Tuning a minibinder against a GNAT family acetyltransferase

The starting design is a 71-residue minibinder that lays its second helix across a GNAT family acetyltransferase from Gammaproteobacteria. Every structure here is predicted and every verdict on binding is inferred from those models, with nothing measured.

Target sequence: MSIYELEHAVFRETKKTFNLNSFEENKLALVCLINQAHTDINIYSHTLNPLVFDTEAVIFACEQFCLKNHRTHINILVNETRPITRISHRLLGLSHRFSSSISFKKVAAASPPREDDFVCFDKSAYLQIPNYQHYVGLCNFSDADRTAQFLSYFKSAWEISSPDIELRSLPL

Starting binder: SDEFTDEEIEEFLAQFGDLAIYVKQIIEEAARSNGMTVSQALAEIKREAEEQGMDLESFLRKILRVKSRNN

Modelled complex:
Amino acid sequence: MSIYELEHAVFRETKKTFNLNSFEENKLALVCLINQAHTDINIYSHTLNPLVFDTEAVIFACEQFCLKNHRTHINILVNETRPITRISHRLLGLSHRFSSSISFKKVAAASPPREDDFVCFDKSAYLQIPNYQHYVGLCNFSDADRTAQFLSYFKSAWEISSPDIELRSLPL
Amino acid sequence: SDEFTDEEIEEFLAQFGDLAIYVKQIIEEAARSNGMTVSQALAEIKREAEEQGMDLESFLRKILRVKSRNN
Repeated sequence: MSIYELEHAVFRETKKTFNLNSFEENKLALVCLINQAHTDINIYSHTLNPLVFDTEAVIFACEQFCLKNHRTHINILVNETRPITRISHRLLGLSHRFSSSISFKKVAAASPPREDDFVCFDKSAYLQIPNYQHYVGLCNFSDADRTAQFLSYFKSAWEISSPDIELRSLPL
Repeated sequence: SDEFTDEEIEEFLAQFGDLAIYVKQIIEEAARSNGMTVSQALAEIKREAEEQGMDLESFLRKILRVKSRNN
């Protein structure tokens, strides 16, 4: 995989699956996709790995996405909430600043378990980590069929999830 | 010389409580990026911590930007 090709991939046009072999490559892909998304970003992540999701570049990209217009939404669904609150994860902090644009929920025990993390960009593109414990991923800037499969799971899991009191973070 | 056993690694991770899953992810990324075992990667991270005058636990908490309870 060429970093140049990844940086020049075009949302809804580049139909290539890129392999992402490090935290840095996953971060770069994530930033490139966030910057090109229009309306919805749906993040399903077991731990919201901070070496990727709690980095200056990703936090800035998410903030800029929320500022595009009032119709943008980021939905975040996580399995493990305690480590996220323990490090004061900046994506959680951003959700408090942009509470009408960023929703943060915990996966319900009833949701079918998965070993992957994935992020969907509108209905068109995805980034997937097939095993969240080994942060080797893949992404495609234009694969509506595969993105629809991820979104089907996300929608079902989101519908039965609940806001976790720890994720709402009130001053103590 | 001797690397960390699986049991030693699990005991080390346990001291991080809620953060253990993140520490594991850091060690596994280091292992994969350098073509090492998890034991070898943890030993390398320990060597890096020692070069900065830090114990291994404090070094990993610094990477996670977590304020140490030992102030």

On the binder's helix 2, Tyr22 lies against the target's Thr47, Pro50, Pro83 and Ile87, while Gln25 hydrogen bonds to the target's Thr47 and Asn49. At one end, binder Asp18 and Leu19 meet target Arg82 and Arg86. At the other, binder Glu28, Glu29 and Arg32 reach target His134, Phe23 and Val136. Helix 4 and the loop after it add further contacts.

Each mutant carries two swaps in the binder and is compared with the parent, the best design up to that point.

What does L19Y+R65M do? Result: it is predicted to be strongly deleterious. In the parent, binder Leu19 rests against target Arg86, and binder Arg65 forms a salt bridge with target Asp54. The mutant cannot be placed reliably, so its contacts are unknown. Tyrosine's bulk or the loss of that charge pair could be responsible.

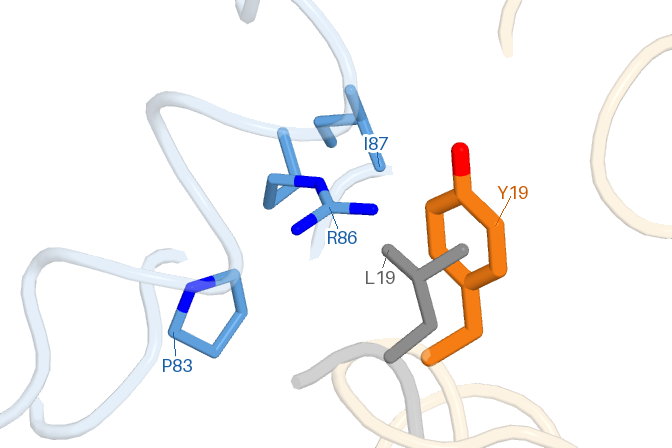
L19Y near target Pro83, Arg86 and Ile87, with the old side chain gray, the new one orange and target residues blue. Here and below, any dashes link polar atoms that lie close in one sampled model; the text counts only contacts that most of the models share.

How does F12L+Q25M fare? Result: the pair is computed to be strongly favorable, and it becomes the parent. Binder position 25 trades its hydrogen bonds to target Thr47 and Asn49 for packing against those residues and Tyr132. Binder Leu19 also gains contact with target Pro83, and binder Glu28 fits closer to target His134. Position 12, in helix 1, makes no lasting contact either way. Methionine's flexible, nonpolar chain plausibly suits the aromatic surface of the target's Tyr132, though the two swaps share the credit.

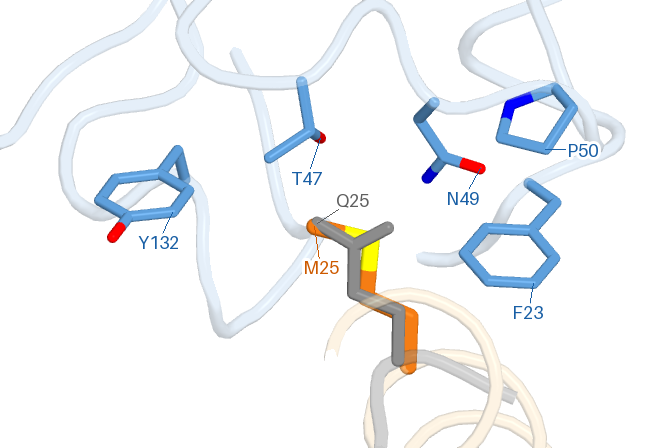
Q25M among target Phe23, Thr47, Asn49, Pro50 and Tyr132.

What about L19I+E29L? Result: this mutant is predicted to be highly deleterious. Binder Ile19 keeps target Arg86 but exchanges Pro83 for Ile87. Binder Leu29 still touches target Phe23, but loses glutamate's hydrogen bond to that residue's backbone, which leucine's side chain cannot make, and the contact with Ser22. Binder Met25 and Glu28 also let go of target Tyr132 and His134, suggesting that this end of helix 2 loosens.

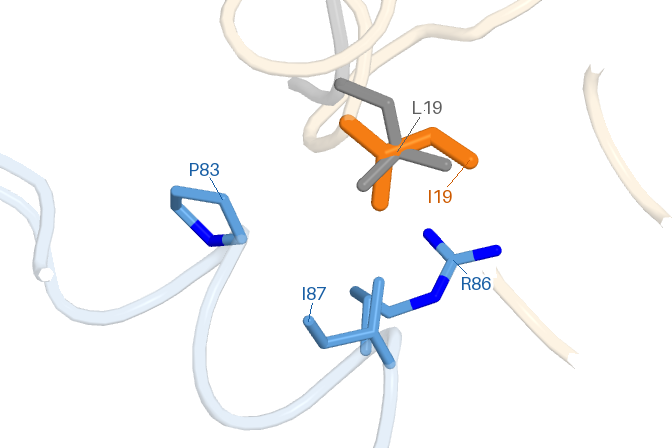
L19I beside target Pro83, Arg86 and Ile87.

What happens with L19E+Y22I? Result: the swaps are computed to be very unfavorable. The binder docks differently, and neither new residue holds onto the target. Isoleucine lacks both the broad ring that binder Tyr22 spreads over target Pro50, Pro83 and Ile87 and the hydroxyl that can bond to the backbone of Thr47. Putting a charge in place of binder Leu19 may add to the cost.

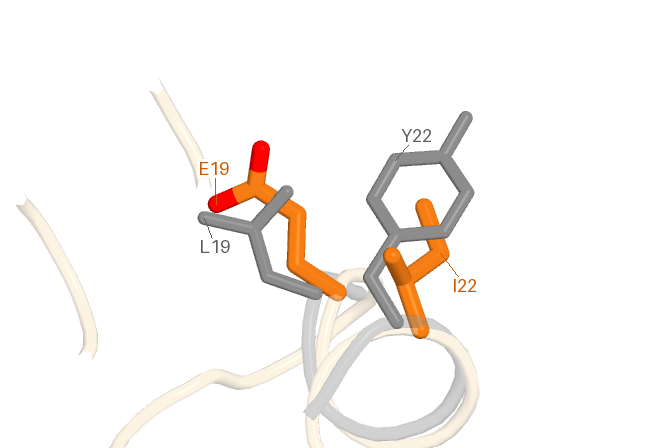
Y22I and L19E, with the parent overlaid on the mutant.

How does R32Q+R61Q compare? Result: it is predicted to be deleterious. Binder Gln32 hydrogen bonds to the backbone of target Asn21 but gives up arginine's contact with Val136. In helix 4, replacing binder Arg61 removes a positive charge near target Arg86, which looks helpful on paper. Any relief may be outweighed along helix 2, where packing against target Tyr132, His134 and Ser22 is lost despite a new contact with Leu51.

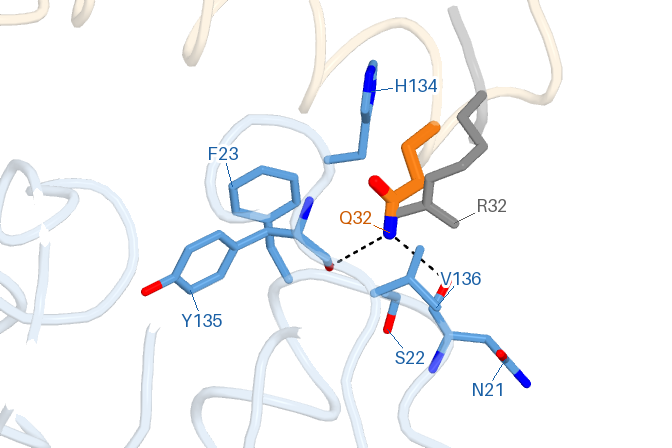
R32Q near target Asn21, Ser22, His134 and Val136.

What comes of D18E+E29R? Result: a strongly unfavorable outcome is computed. The binder moves to another orientation, with both positions off the target. Binder Asp18 loses its salt bridge to target Arg82, and position 29 loses its hold on target Ser22 and Phe23. Lengthening one acid is a modest change, so reversing the other's charge seems the likelier cause.

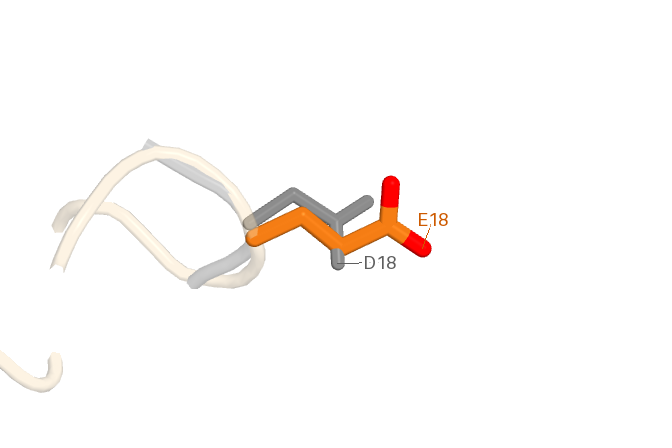
D18E, with the parent overlaid on the mutant.

What is the effect of L64Y+V66Y? Result: it is predicted to be severely deleterious. In the parent, binder Leu64 only grazes target Pro50, Leu51 and Ile87, and binder Val66 leans on that same isoleucine. The mutant yields no trustworthy placement. Two large rings may be more than this edge of the interface can hold.

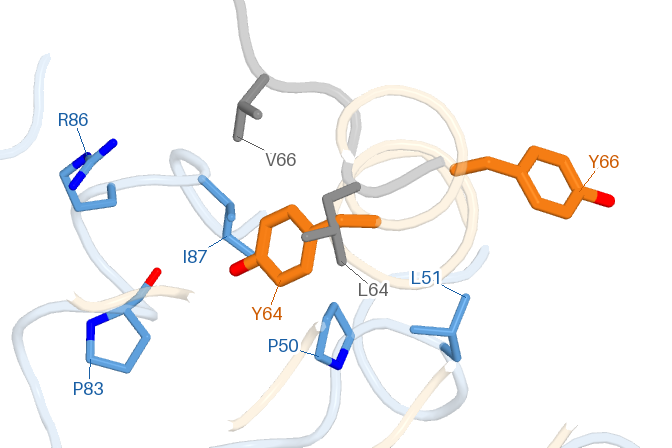
L64Y and V66Y, laid onto the parent's pose, near target Pro50, Leu51, Pro83, Arg86 and Ile87.

Where does F16L+V38P land? Result: it is predicted to be beneficial, and both swaps join the parent. Neither position 16 in helix 1 nor position 38 in helix 3 engages the target, before or after. Elsewhere, binder Asp18 picks up target Arg86, while binder Leu19 slips off target Pro83. These contacts do not explain the gain, which may come from how the binder's own helices settle.

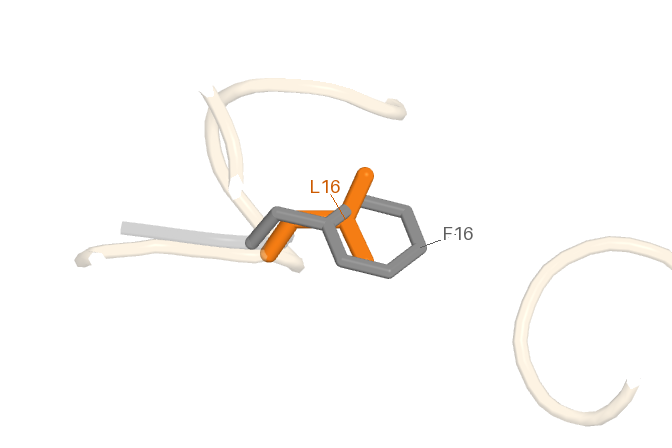
F16L in the binder.

What does L19E+E28L bring? Result: the combination is computed to be strongly unfavorable. Binder Glu19 lies against target Arg86 and Ile87, but no salt bridge appears. Binder Leu28 stays beside target His134 without glutamate's hydrogen bond. The binder shifts, and its Tyr22 and Glu29 lose hydrogen bonds to the target backbone at Ile84 and Phe23. Proximity to an arginine apparently does not guarantee a good home for an acid.

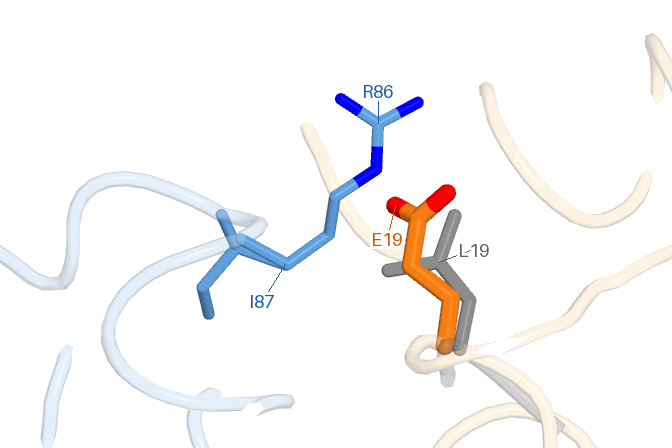
L19E beside target Arg86 and Ile87.

And E29R+R65E? Result: these swaps are predicted to be highly deleterious. In the parent, binder Arg65 lies against target Arg90, so glutamate might seem a natural partner. Instead the binder sits elsewhere, with neither new residue engaged, and position 29 again loses target Ser22 and Phe23. Both mutants carrying E29R change pose, which casts suspicion on that swap.

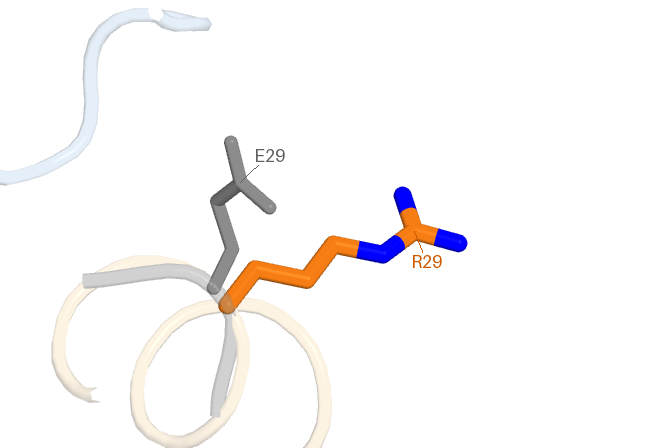
E29R, with the parent overlaid on the mutant.

How does R61I+L64Y turn out? Result: it is computed to be very unfavorable. Isoleucine removes the binder's positive charge near target Arg86, and tyrosine enlarges the side chain that skims target Pro50, Leu51 and Ile87. No dependable complex emerges. The earlier L64Y mutant behaves the same way, hinting that the ring crowds either the interface or the binder's own fold.

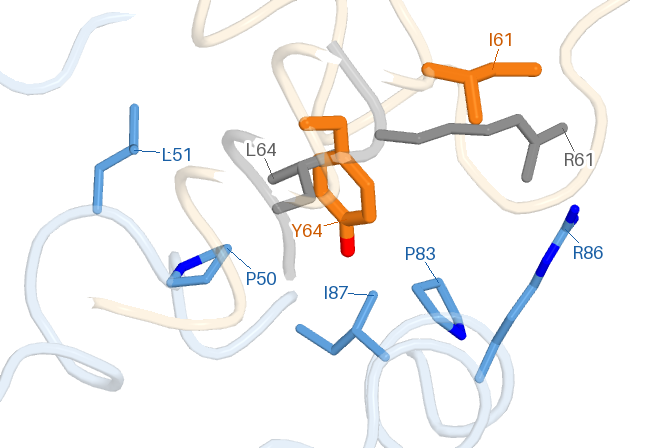
L64Y and R61I near target Pro50, Leu51, Pro83, Arg86 and Ile87.

What follows from M25Q+K67Y? Result: the prediction is strongly deleterious. Binder position 25 leaves target Asn49 and Tyr132 as the binder relocates. Binder Lys67 has no regular partner in the parent, whereas Tyr67 hydrogen bonds to target Ser111 and lies against Pro112, Ser156 and Ile160. These contacts belong to another patch and seem not to make up for leaving the original one.

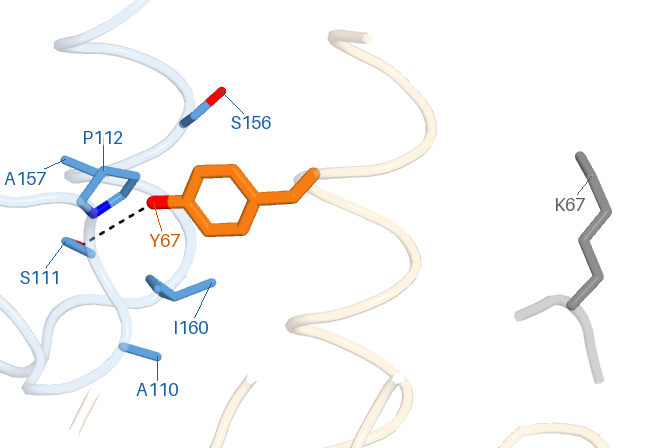
K67Y near target Ser111, Pro112, Ser156 and Ile160, with the parent overlaid on the mutant.

What do E29L+V66T do together? Result: they are computed to be unfavorable. The binder rearranges so that its Leu29 leaves target Ser22 and Phe23 for Thr47, Pro50, Pro83 and Ile87, the patch that binder Tyr22 covers in the parent. Binder Thr66, more polar than valine, gives up target Ile87 and just brushes Arg90. A new hydrophobic residue may compete for an occupied site instead of improving its own.

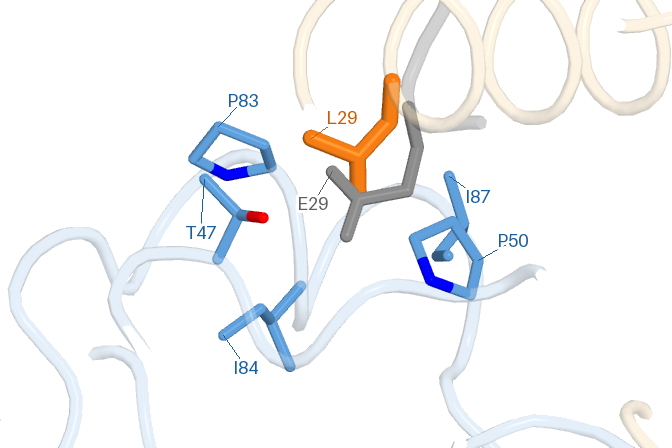
E29L near target Thr47, Pro50, Pro83 and Ile87, with the parent overlaid on the mutant.

What is the verdict on L19F+R32K? Result: it is predicted to be strongly deleterious. Binder Phe19 keeps target Arg86 and adds Ile87, and binder Asp18 gains a salt bridge to target Arg86. Binder Lys32 retains the hydrogen bond to the backbone of target Asn21 but loses Val136, as glutamine does. That loss may matter, but the contacts hardly explain so large a drop.

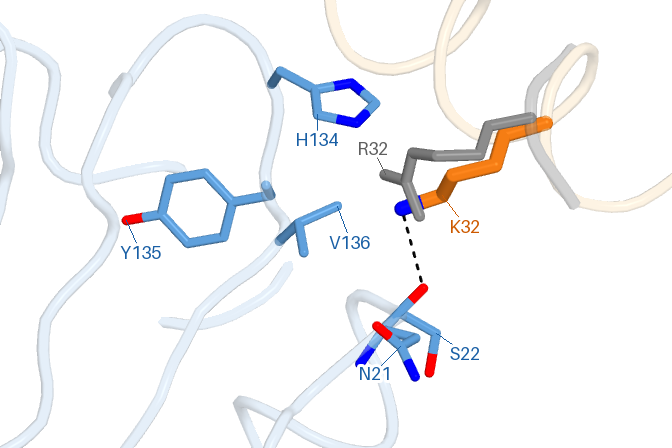
R32K near target Asn21, Ser22, His134 and Val136.

How about I21D+I26V? Result: the computed effect is highly unfavorable. Binder Ile21 fits against target Thr47 and Pro83, whereas aspartate only skims Thr47, Tyr132 and Gln133. Binder Val26 keeps isoleucine's contact with target Leu51. Binder Leu19 regains target Pro83, but binder Asp18, Tyr22 and Glu29 each lose an interaction. Placing a charge on a largely nonpolar surface is the more plausible problem.

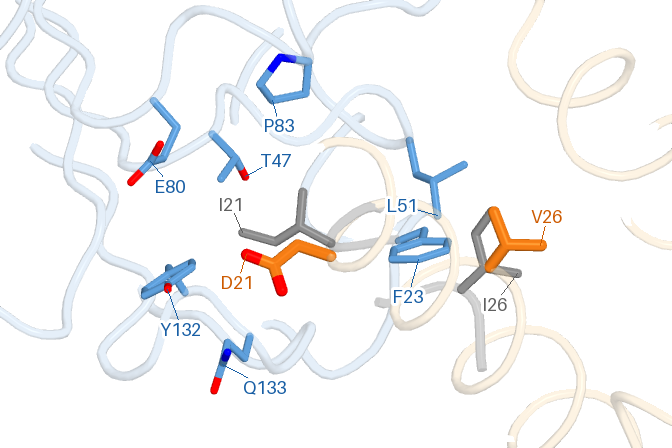
I21D and I26V near target Thr47, Leu51, Pro83, Tyr132 and Gln133.

What does Y22K+L64I give? Result: the pair is predicted to be severely deleterious. The binder adopts another pose, with neither swap in lasting contact. Position 22 forfeits its hydrogen bonds to the target backbone at Thr47 and Ile84, along with its packing, and position 64 loses its light touch on target Pro50, Leu51 and Ile87. Lysine, like isoleucine before it, seems a poor substitute for tyrosine's flat ring.

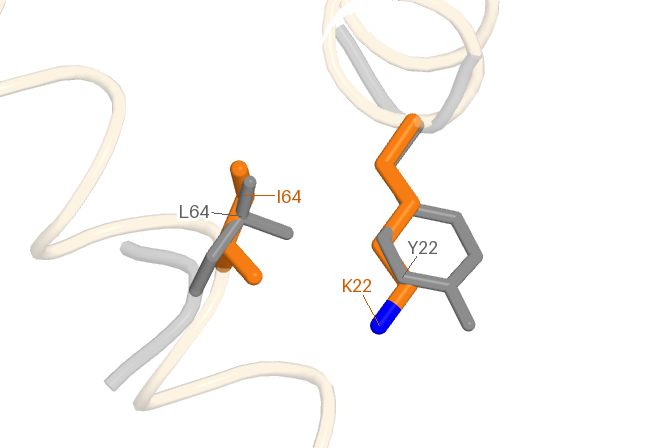
Y22K and L64I, with the parent overlaid on the mutant.

What happens with I9V+M25Q? Result: it is computed to be strongly unfavorable. Binder position 9, in helix 1, stays clear of the target. Binder Gln25 hydrogen bonds to target Thr47, Asn49 and the backbone of Tyr132, but lacks methionine's packing against that tyrosine. Binder Ile63 gains target Leu51, while binder Tyr22 and Glu29 lose their bonds to the target backbone at Ile84 and Phe23. Every comparison at position 25 favors methionine, although a second swap is always present.

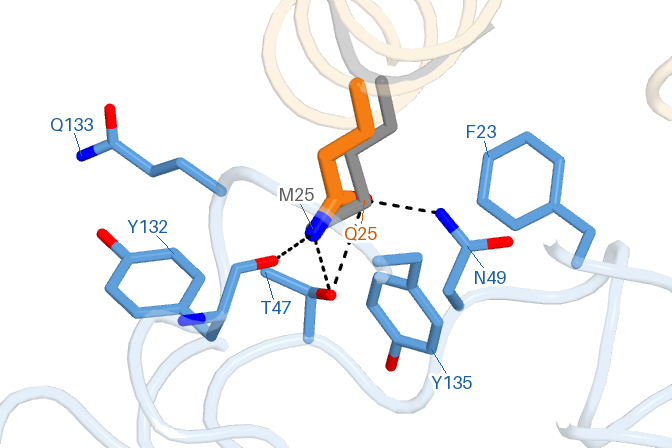
M25Q among target Thr47, Asn49, Tyr132 and Gln133.

The best design overall is F12L+F16L+Q25M+V38P. It is predicted to be far more favorable than the start, and its interface is modelled with confidence.

Final binder: SDEFTDEEIEELLAQLGDLAIYVKMIIEEAARSNGMTPSQALAEIKREAEEQGMDLESFLRKILRVKSRNN

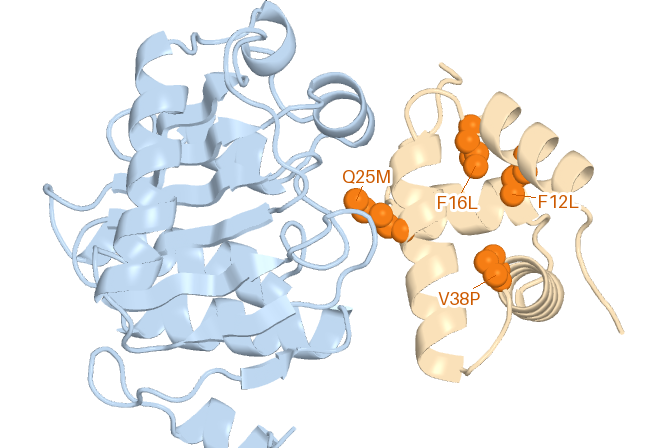
The final complex, with the target pale blue, the binder pale orange and the side chains that differ from the start as orange spheres.

So what does this target want? Since the swaps come in pairs, each preference is an inference. The predictions favor a helix centered on binder Tyr22, whose ring covers target Pro50, Pro83 and Ile87 and whose hydroxyl can reach the target backbone. Around it they favor nonpolar side chains: binder Leu19 at target Arg86, Ile21 at target Thr47 and Pro83, Met25 at target Asn49 and Tyr132, and Ile26 at target Leu51.

At the ends, they favor polar residues: binder Asp18 by the target's Arg82 and Arg86, Glu28 bonding to target His134, Glu29 bonding to the backbone of target Phe23, and Arg32 spanning target Asn21 and Val136. Away from the interface, binder Leu12, Leu16 and Pro38 accompany the predicted gains.

The models argue against replacing binder Leu19 or Tyr22, charging position 21, putting leucine or arginine at 29, and crowding 64 and 66 with rings. They also show no gain from the mutants that remove binder Arg61 or Arg65, even though both sit near arginines on the target.